# Fitting a minibinder to a BLUF domain-containing protein

The binder covers a strand, a neighbouring loop and a helical patch near the end of its target, a BLUF domain-containing protein from Sphingomonas. It is a 72-residue minibinder that lays four strands across this surface.

Target sequence: MIRFDGVVMSLMSLLYISSSTMTVEDAPYEVARIAAASRAHNPTVDITGALLFTGTHFAQILEGEEEAVDALLAKLHADPRHRDLQVVQRGPIAMRRCAGWNMAYSGSSTGVASYVMRVLDAADDEARAKAAKALANLMVEFVG

Starting binder: MNKAEKKLEELKEELKKEGYKNISEVIPYKIKGSNVAILKLYPDGEEEDIFYKIIYDPETDTVTTKLIKIKL

A model of the two together, with the target as the first chain:
């Protein structure tokens, strides 16, 4: 499709990891509330993606227009239910990997948590990029 | 216990009989009315992981499954 006098809209993808500040007791309830709020809000700003919670960490993929994703990221930085938000992948994408926005996973599996920890514990940038790709692929497959 | 949870328990027992010992449970959640559960399958590979995704649709009372491989 050819666009003449319009602005070219760039799709962006972002993956972040953060540390949960929630107690074990509160986490299931608060994660459910986060998911419900995100399912309600993210379609209104055309954001798709996936959220993963391991009991200690969050990881999230956000796909959408750069301005919308950055606005949401700013709100996420201010959310007290997590801290130490680290963007581990960011860049333009040709097409969305997620059909909508949903939870990819919420639980305490060590096999799932290891995907987050490989990124955080990576020895160098090459290892981190490889681990981030595996984490992103996991999240897309779990949500899809 | 819902149908997806029953299928999860059945698959866990069946996979253990086949020698898969590293099985992770995923808490069911809803995607557009369908419940999803995911099992991580043995082996813990250095090259890839294998998961078994279980989708229960309560409107049709059906269970579908998908094998997922993640390259590490």
């Amino acid at each position: 499709m050819i666009r003449f006098d319009g602005v070219v809209m760039s799709l962006m993808s972002l993956l972040y990891i953060s540390s949960s500040t929630m107690t074990v007791e509160d986490a299931p309830y608060e994660v459910a509330r986060i998911a419900a709020a995100s399912r309600a809000h993210n379609p209104t700003v055309d954001i798709t993606g996936a959220l993963l919670f391991t009991g200690t960490h969050f990881a999230q993929i956000l796909e959408g227009e750069e301005e919308a994703v950055d606005a949401l990221l700013a709100k996420l930085h201010a959310d007290p239910r997590h801290r130490d938000l680290q963007v581990v992948q960011r860049g333009p994408i040709a097409m969305r990997r997620c059909a909508g926005w949903n939870m990819a996973y919420s639980g305490s599996s060590t096999g799932v948590a290891s995907y987050v920890m490989r990124v955080l514990d990576a020895a160098d940038d090459e290892a981190r990029a490889k681990a981030a790709k595996a984490l992103a692929n996991l999240m897309v497959e779990f949500v899809g | 216990m819902n149908k997806a949870e029953k299928k999860l328990e059945e698959l866990k027992e069946e996979l253990k009989k086949e020698g898969y010992k590293n099985i992770s449970e995923v808490i069911p959640y809803k995607i557009k009315g369908s419940n999803v559960a995911i099992l991580k399958l043995y082996p813990d590979g250095e090259e890839e992981d294998i998961f078994y995704k279980i989708i229960y649709d309560p409107e049709t009372d059906t269970v579908t499954t998908k094998l997922i491989k993640i390259k590490l």

All structures and binding effects here are computed, not measured. Each round changes the best design so far, called the reference, and only an improvement is carried forward.

## Round 1: L72D

The binder's last residue, Leu72, rests against target Tyr115. Does L72D improve affinity?

No, predicted affinity drops. Asp72 leaves the tyrosine for a salt bridge with target Lys130, and binder Asp49 pairs with target Arg118. These charge pairs apparently cannot repay the lost nonpolar contact.

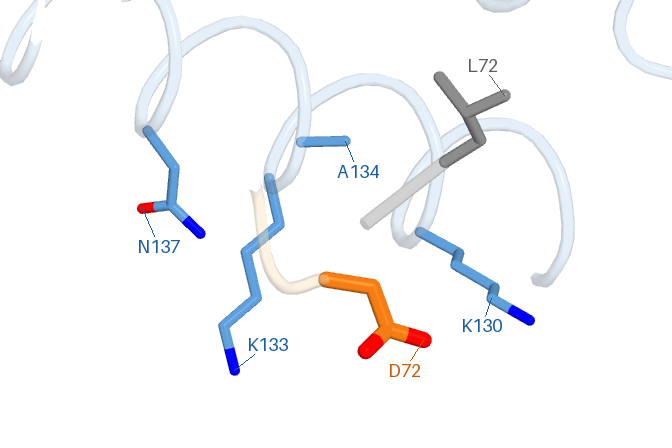
L72D near target Lys130, old binder laid onto the new pose, with the old side chain gray, the new orange and target residues blue. In every panel, a dashed line is a polar contact in that particular model; the text counts only contacts that most of the models share.

## Round 2: I68R/I70F

Binder Ile68 touches target Glu141, while Ile70 nestles among target Tyr115, Ala134, Asn137, Leu138 and Glu141. Is I68R/I70F predicted to be the better binder?

No, it is predicted far worse, and cannot be placed reliably. Larger side chains may crowd the fourth strand's contacts, though neither change is isolated.

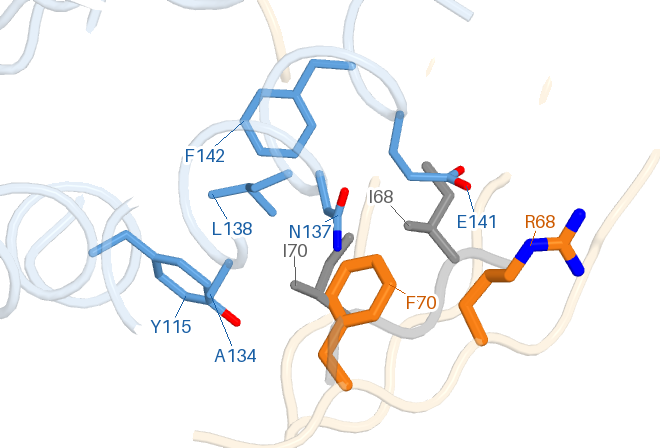
I68R/I70F with target Tyr115, Leu138 and Glu141.

## Round 3: I38D/D49M

Binder Ile38 meets target Phe142, and binder Asp49 lies against target Tyr115, hydrogen-bonding to it. What is the binding outcome of I38D/D49M?

A large predicted reduction. With no dependable pose, the cause is uncertain: a charge beside Phe142, the loss of the aspartate's hydrogen bond, or both.

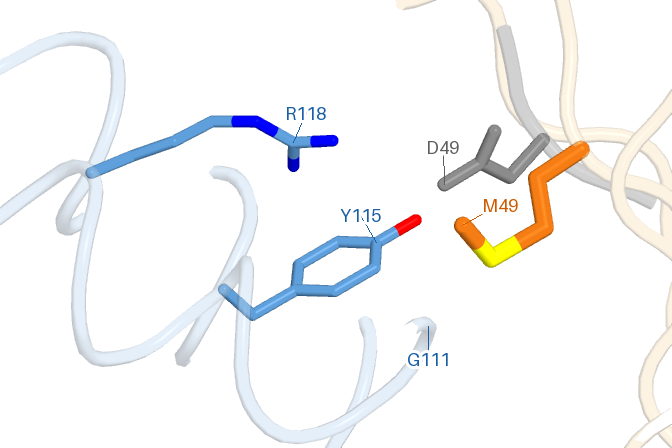
D49M laid onto the earlier pose, near target Gly111, Tyr115 and Arg118.

## Round 4: E25F/I31L

On the binder's first strand, Glu25 and Ile31 graze target Tyr105 and Asn102 respectively. Does E25F/I31L make the binder less sticky?

No, it is predicted about equally sticky. Leu31 settles against Asn102, Phe25 finds no lasting partner, and binder Ser24 loses its hydrogen bond to target Ser109. Small effects may cancel.

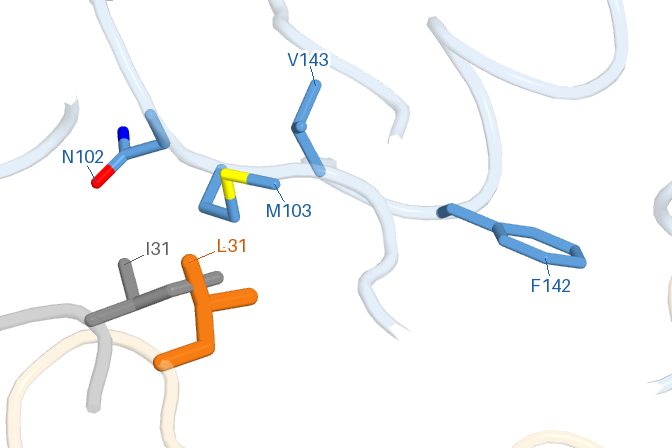
I31L near target Asn102, Met103, Phe142 and Val143.

## Round 5: V26A/K71P

Binder Val26 leans on target Tyr105, and Lys71 brushes target Ala134. Would V26A/K71P help or hurt the interaction?

It is predicted to hurt. Both contacts persist, so they explain little. Alanine offers less nonpolar surface and proline can distort a strand, and either might be responsible.

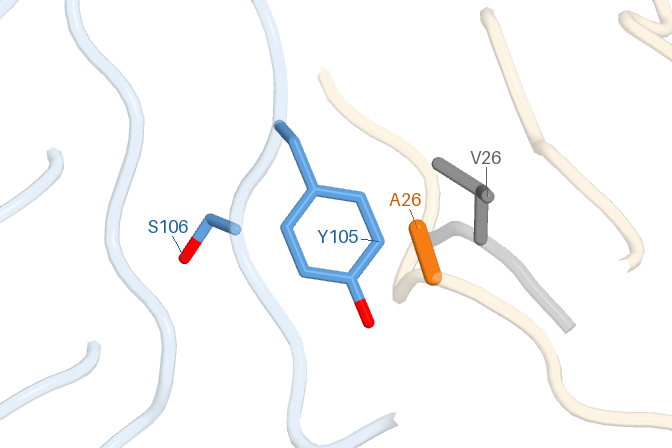
V26A beside target Tyr105 and Ser106.

## Round 6: I38S/K40R

On the binder's second strand, Ile38 contacts target Phe142 and Lys40 contacts target Gly111. Does I38S/K40R improve affinity?

No, predicted affinity is steady. The binder shifts, with Ser38 still against Phe142. Arg40 hydrogen-bonds to target Ser114 and the Gly111 backbone but approaches the target's positive Arg118, which may offset the gain.

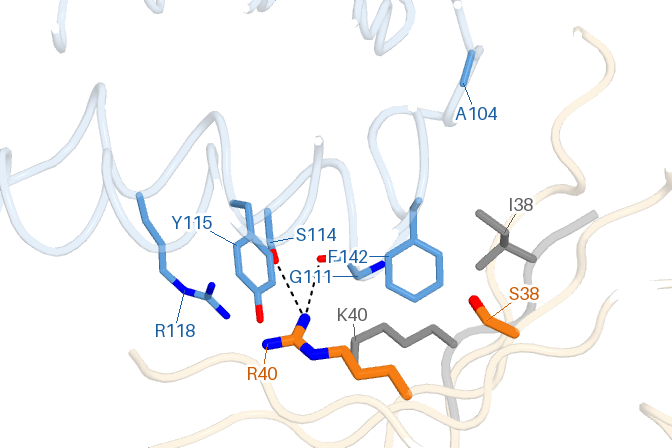
I38S/K40R with target Gly111, Ser114, Arg118 and Phe142.

## Round 7: Y29R/L72I

Binder Tyr29 lies against target Met103 and hydrogen-bonds to its backbone, while Leu72 touches target Tyr115. Is Y29R/L72I predicted to bind better?

No, it is predicted comparable. Arg29 only skims target Ser106, but Ile72 keeps Tyr115 and adds target Arg118. Either the Met103 contact is dispensable or isoleucine perhaps compensates.

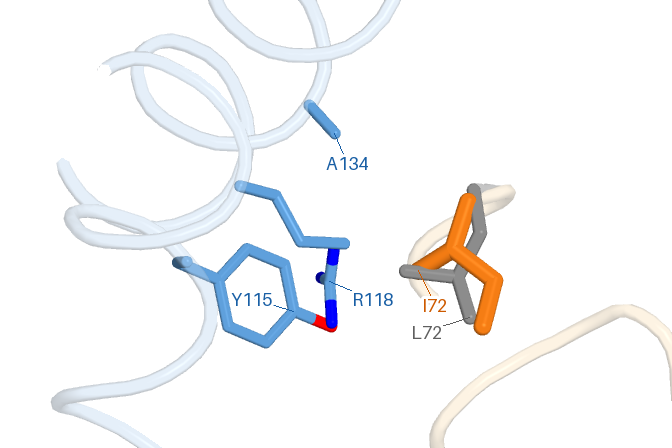
L72I near target Tyr115, Arg118 and Ala134.

## Round 8: S24E/I31L

Binder Ser24 hydrogen-bonds to Ser109 in the target's loop, and Ile31 hardly reaches target Asn102. What does S24E/I31L do to binding?

It brings a predicted improvement and becomes the reference. Glu24 keeps the hydrogen bond, and Leu31 has no stable contact. Binder Val26 moves to target Ser109 and Val112, while binder Ile27 takes over target Tyr105. Since I31L also appears in the neutral round 4, glutamate, a good hydrogen-bond acceptor, is the likelier contributor, though unproven.

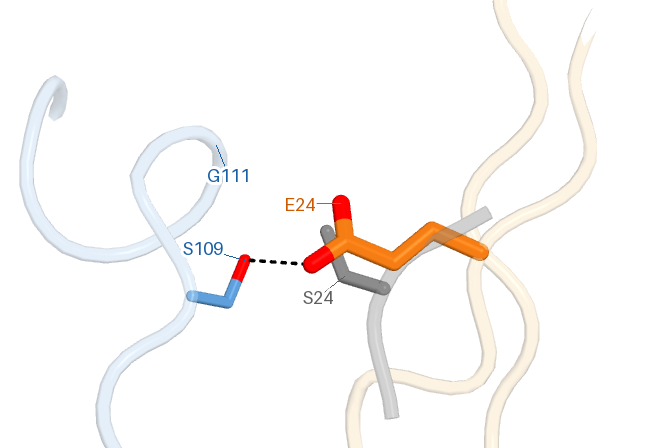
S24E beside target Ser109 and Gly111.

## Round 9: F51V/K66N

Binder Phe51 sits against target Tyr115, Leu138 and Phe142, and Lys66 forms a salt bridge with target Glu141. Does F51V/K66N make the binder less sticky?

Yes, it is predicted less sticky. In a shifted pose, Val51 scarcely reaches Leu138 and Asn66 holds nothing. Lost hydrophobic bulk and lost charge pairing are both plausible causes.

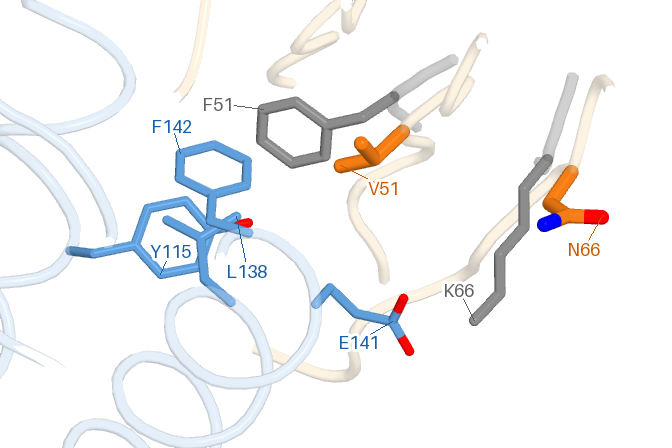
F51V/K66N with target Tyr115, Leu138, Glu141 and Phe142.

## Round 10: L72E

The reference's Leu72 still rests on target Tyr115. Would L72E help or hurt?

It hurts predicted binding. Glu72 turns toward target Lys130, as aspartate does. Both acids abandon Tyr115 whereas isoleucine stays, suggesting that this position suits a nonpolar side chain.

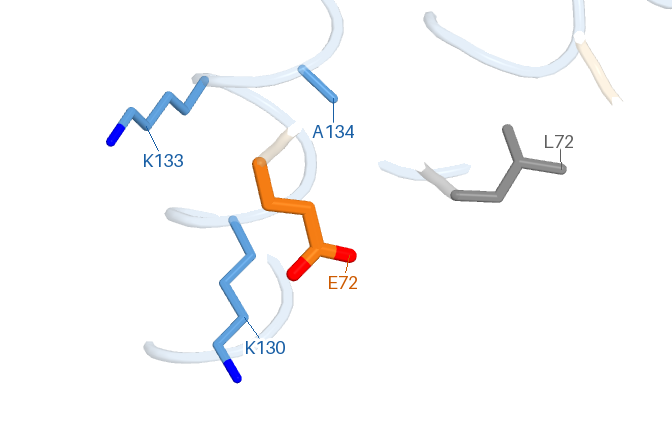
L72E near target Lys130, Lys133 and Ala134, old binder laid onto the new pose.

## Round 11: P28K

Pro28, in the binder's first strand, has no lasting contact with the target. Does P28K improve affinity?

Yes, predicted affinity improves, and this becomes the reference. Lys28 shows no stable contact either, so the effect is probably indirect. Replacing proline restores a backbone NH and may let the strand lie more regularly beside the target's strand.

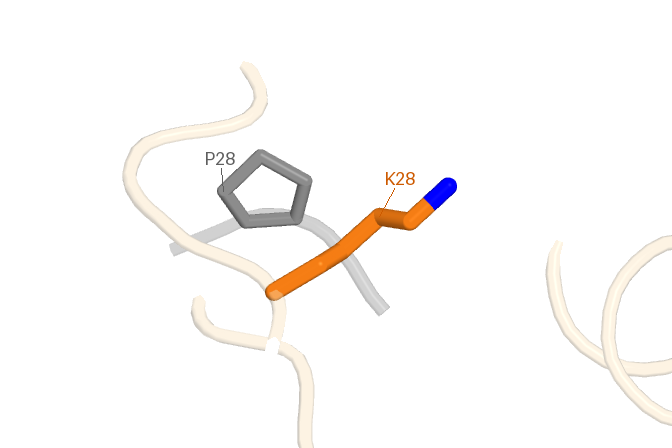
P28K, with no target residue close enough to draw.

## Round 12: E24L

Binder Glu24 hydrogen-bonds to target Ser109. Is E24L predicted to be the better binder?

No, it is predicted worse. Leu24 merely brushes Ser109. Serine and glutamate can both bond to that residue and leucine's side chain cannot, which likely explains the loss.

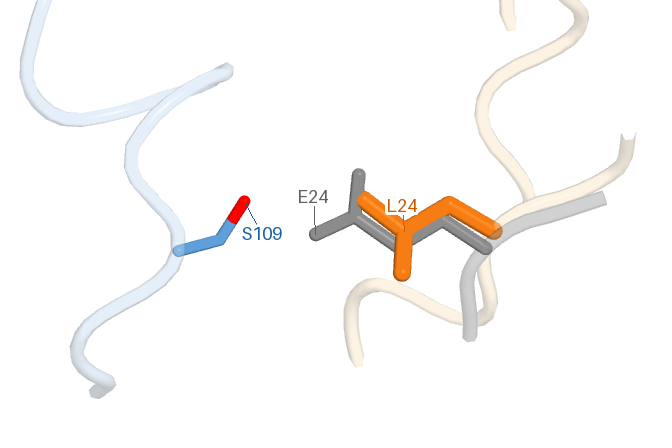
E24L beside target Ser109.

## Round 13: I27A

Binder Ile27 presses against target Tyr105. What is the binding outcome of I27A?

A predicted reduction. Ala27 makes no lasting contact, and binder Val26 slides from Tyr105 to target Ser109 and Val112. The aromatic ring seems to lose useful nonpolar cover in this setting.

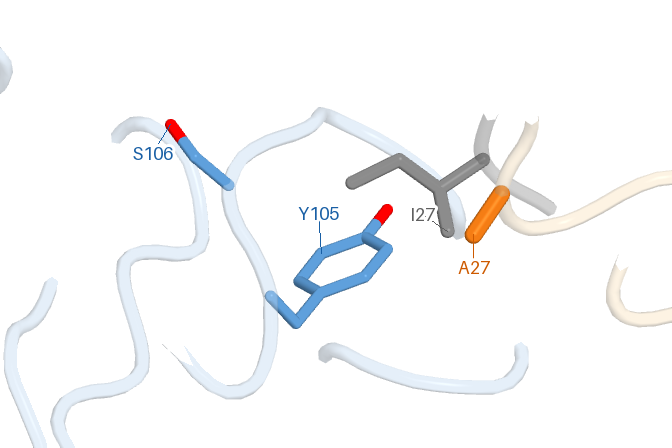
I27A near target Tyr105 and Ser106.

## Round 14: F51L/K66E

Binder Phe51 now contacts target Leu138 and Phe142, while Lys66 pairs with target Glu141. Does F51L/K66E leave the binder less sticky?

Yes, it is predicted far less sticky. Leu51 only grazes Leu138, and Glu66 puts a negative charge near Glu141. Repulsion may explain the steeper fall than in round 9, although position 51 differs too.

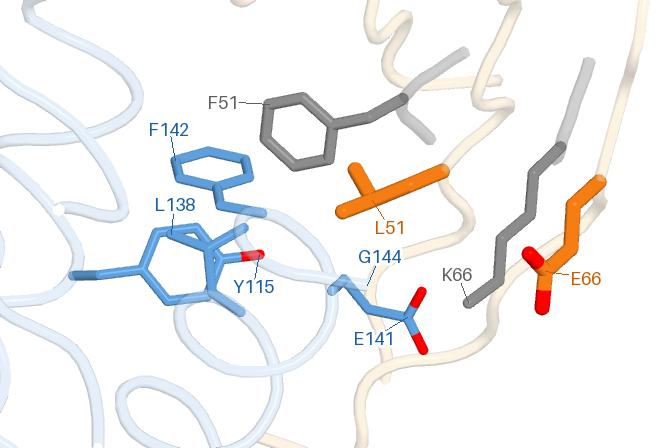
F51L/K66E with target Leu138, Glu141 and Phe142.

## Round 15: I27A/A37V

Binder Ile27 lies on target Tyr105, while Ala37, on the binder's second strand, has no regular target partner. Would I27A/A37V help or hurt?

It is predicted to help, and becomes the reference. Ala27 meets target Ser106, and binder Tyr29 gains target Ala104. Because I27A alone does worse against the same reference, A37V makes the difference. Val37 has no stable target contact, so valine's preference for strands may be steadying the binder's sheet.

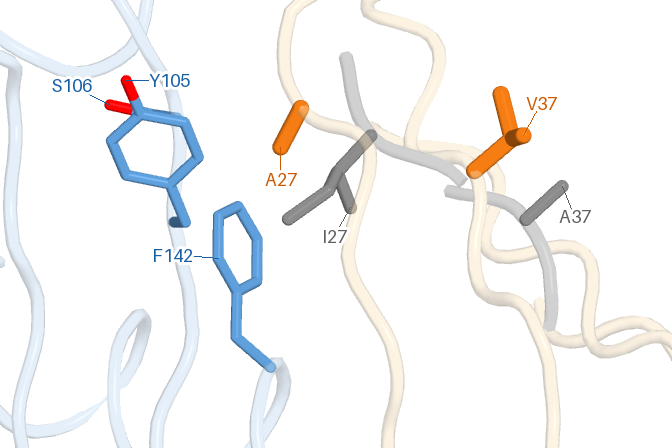
I27A/A37V with target Tyr105, Ser106 and Phe142.

## Round 16: K66P/K71L

On the binder's fourth strand, Lys66 bridges to target Glu141 and Lys71 skims target Ala134. Does K66P/K71L improve affinity?

No, predicted affinity drops sharply. Leu71 remains marginal, while Pro66 loses the salt bridge and may bend the strand. Every replacement of Lys66 accompanies a loss, though none is tested alone.

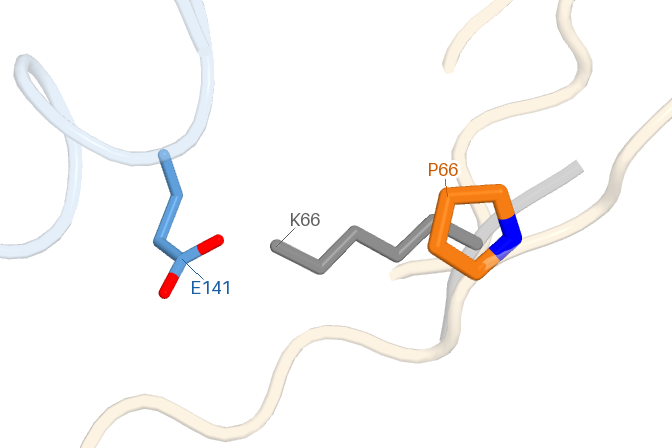
K66P near target Glu141.

## Round 17: I70F/L72F

Binder Ile70 fits among target Tyr115, Ala134, Asn137 and Leu138, with binder Leu72 also on Tyr115. Is I70F/L72F predicted to bind better?

No, it is predicted far worse. Phe70 keeps only Asn137 and Leu138, while Phe72 touches target Tyr115 and Arg118. Together with round 2, this suggests that a ring fits poorly at position 70.

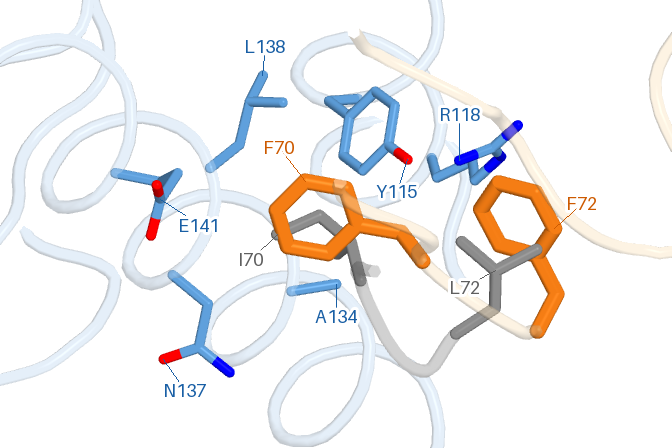
I70F/L72F with target Tyr115, Arg118, Asn137 and Leu138.

## Round 18: K53L

Lys53, on the binder's third strand, hydrogen-bonds to the backbone of target Glu141, Phe142 and Gly144. What does K53L do to binding?

It causes a large predicted reduction. Leu53 loses hold of the target. Lysine's ammonium group probably caps the exposed carbonyls where the target's last helix ends, which a hydrocarbon cannot do.

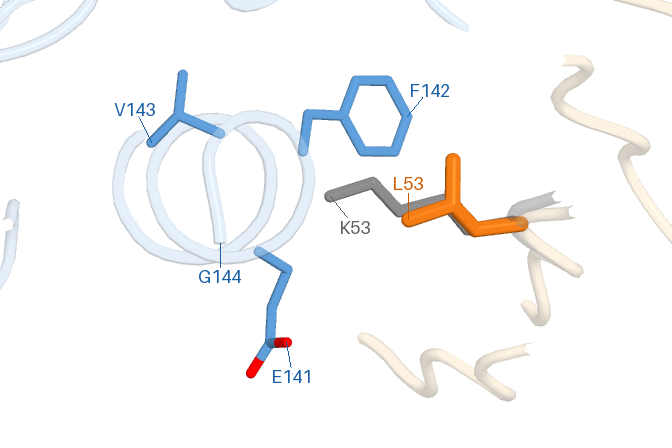
K53L beside target Glu141, Phe142, Val143 and Gly144.

## Round 19: V26N/D49V

Binder Val26 touches target Ser109 and Val112, and binder Asp49 hydrogen-bonds to target Tyr115. Does V26N/D49V make the binder less sticky?

Yes, it is predicted far less sticky, with no reliable pose to explain why. Round 3 also replaces Asp49 and ends similarly, hinting that it matters, but a polar residue at 26 could also be costly.

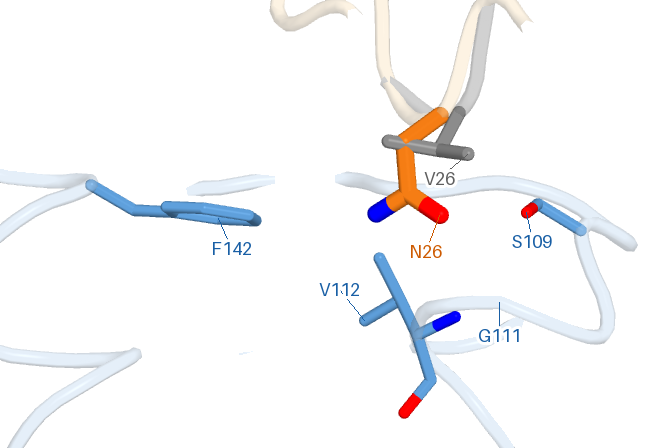
V26N laid onto the earlier pose, near target Ser109, Gly111, Val112 and Phe142.

## What this target wants

The best design comes from round 15 and carries S24E/I27A/P28K/I31L/A37V. It is predicted to bind far better than the start. Its confidently modelled interface includes a backbone-to-backbone hydrogen bond between binder Lys28 and target Tyr105.

Final binder: MNKAEKKLEELKEELKKEGYKNIEEVAKYKLKGSNVVILKLYPDGEEEDIFYKIIYDPETDTVTTKLIKIKL

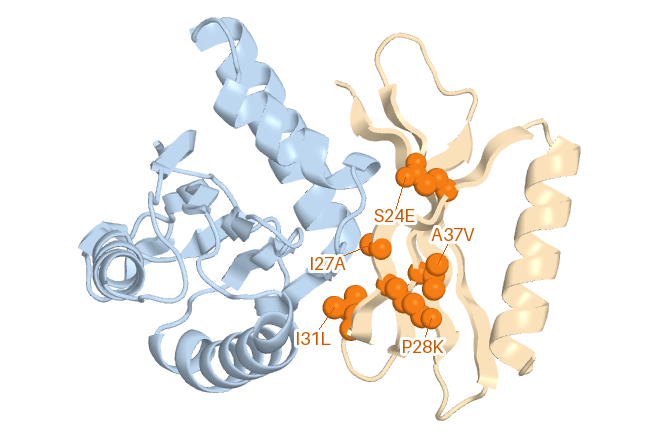
The final complex, target pale blue and binder pale orange, with side chains that differ from the start as orange spheres.

At the end of the target's last helix, the predictions favor positive charge: binder Lys53 against the backbone, supported by a single change, and Lys66 opposite target Glu141, supported by paired changes. Around target Tyr115 and Leu138, they favor the binder's aromatic Phe51, branched Ile70 and hydrogen-bonding Asp49, again on paired evidence, along with an aliphatic residue at 72.

Along the target's strand and loop, they favor a hydrogen-bonding side chain at binder position 24, probably valine at 26, and lysine over proline at 28. Alanine at 27 is favored only alongside valine at 37, showing that a residue without direct contact can alter what an interface position tolerates.

The predictions argue against acids at binder positions 66 and 72, leucine at 24 or 53, smaller side chains at 51, phenylalanine at 70 and proline within the contacting strands.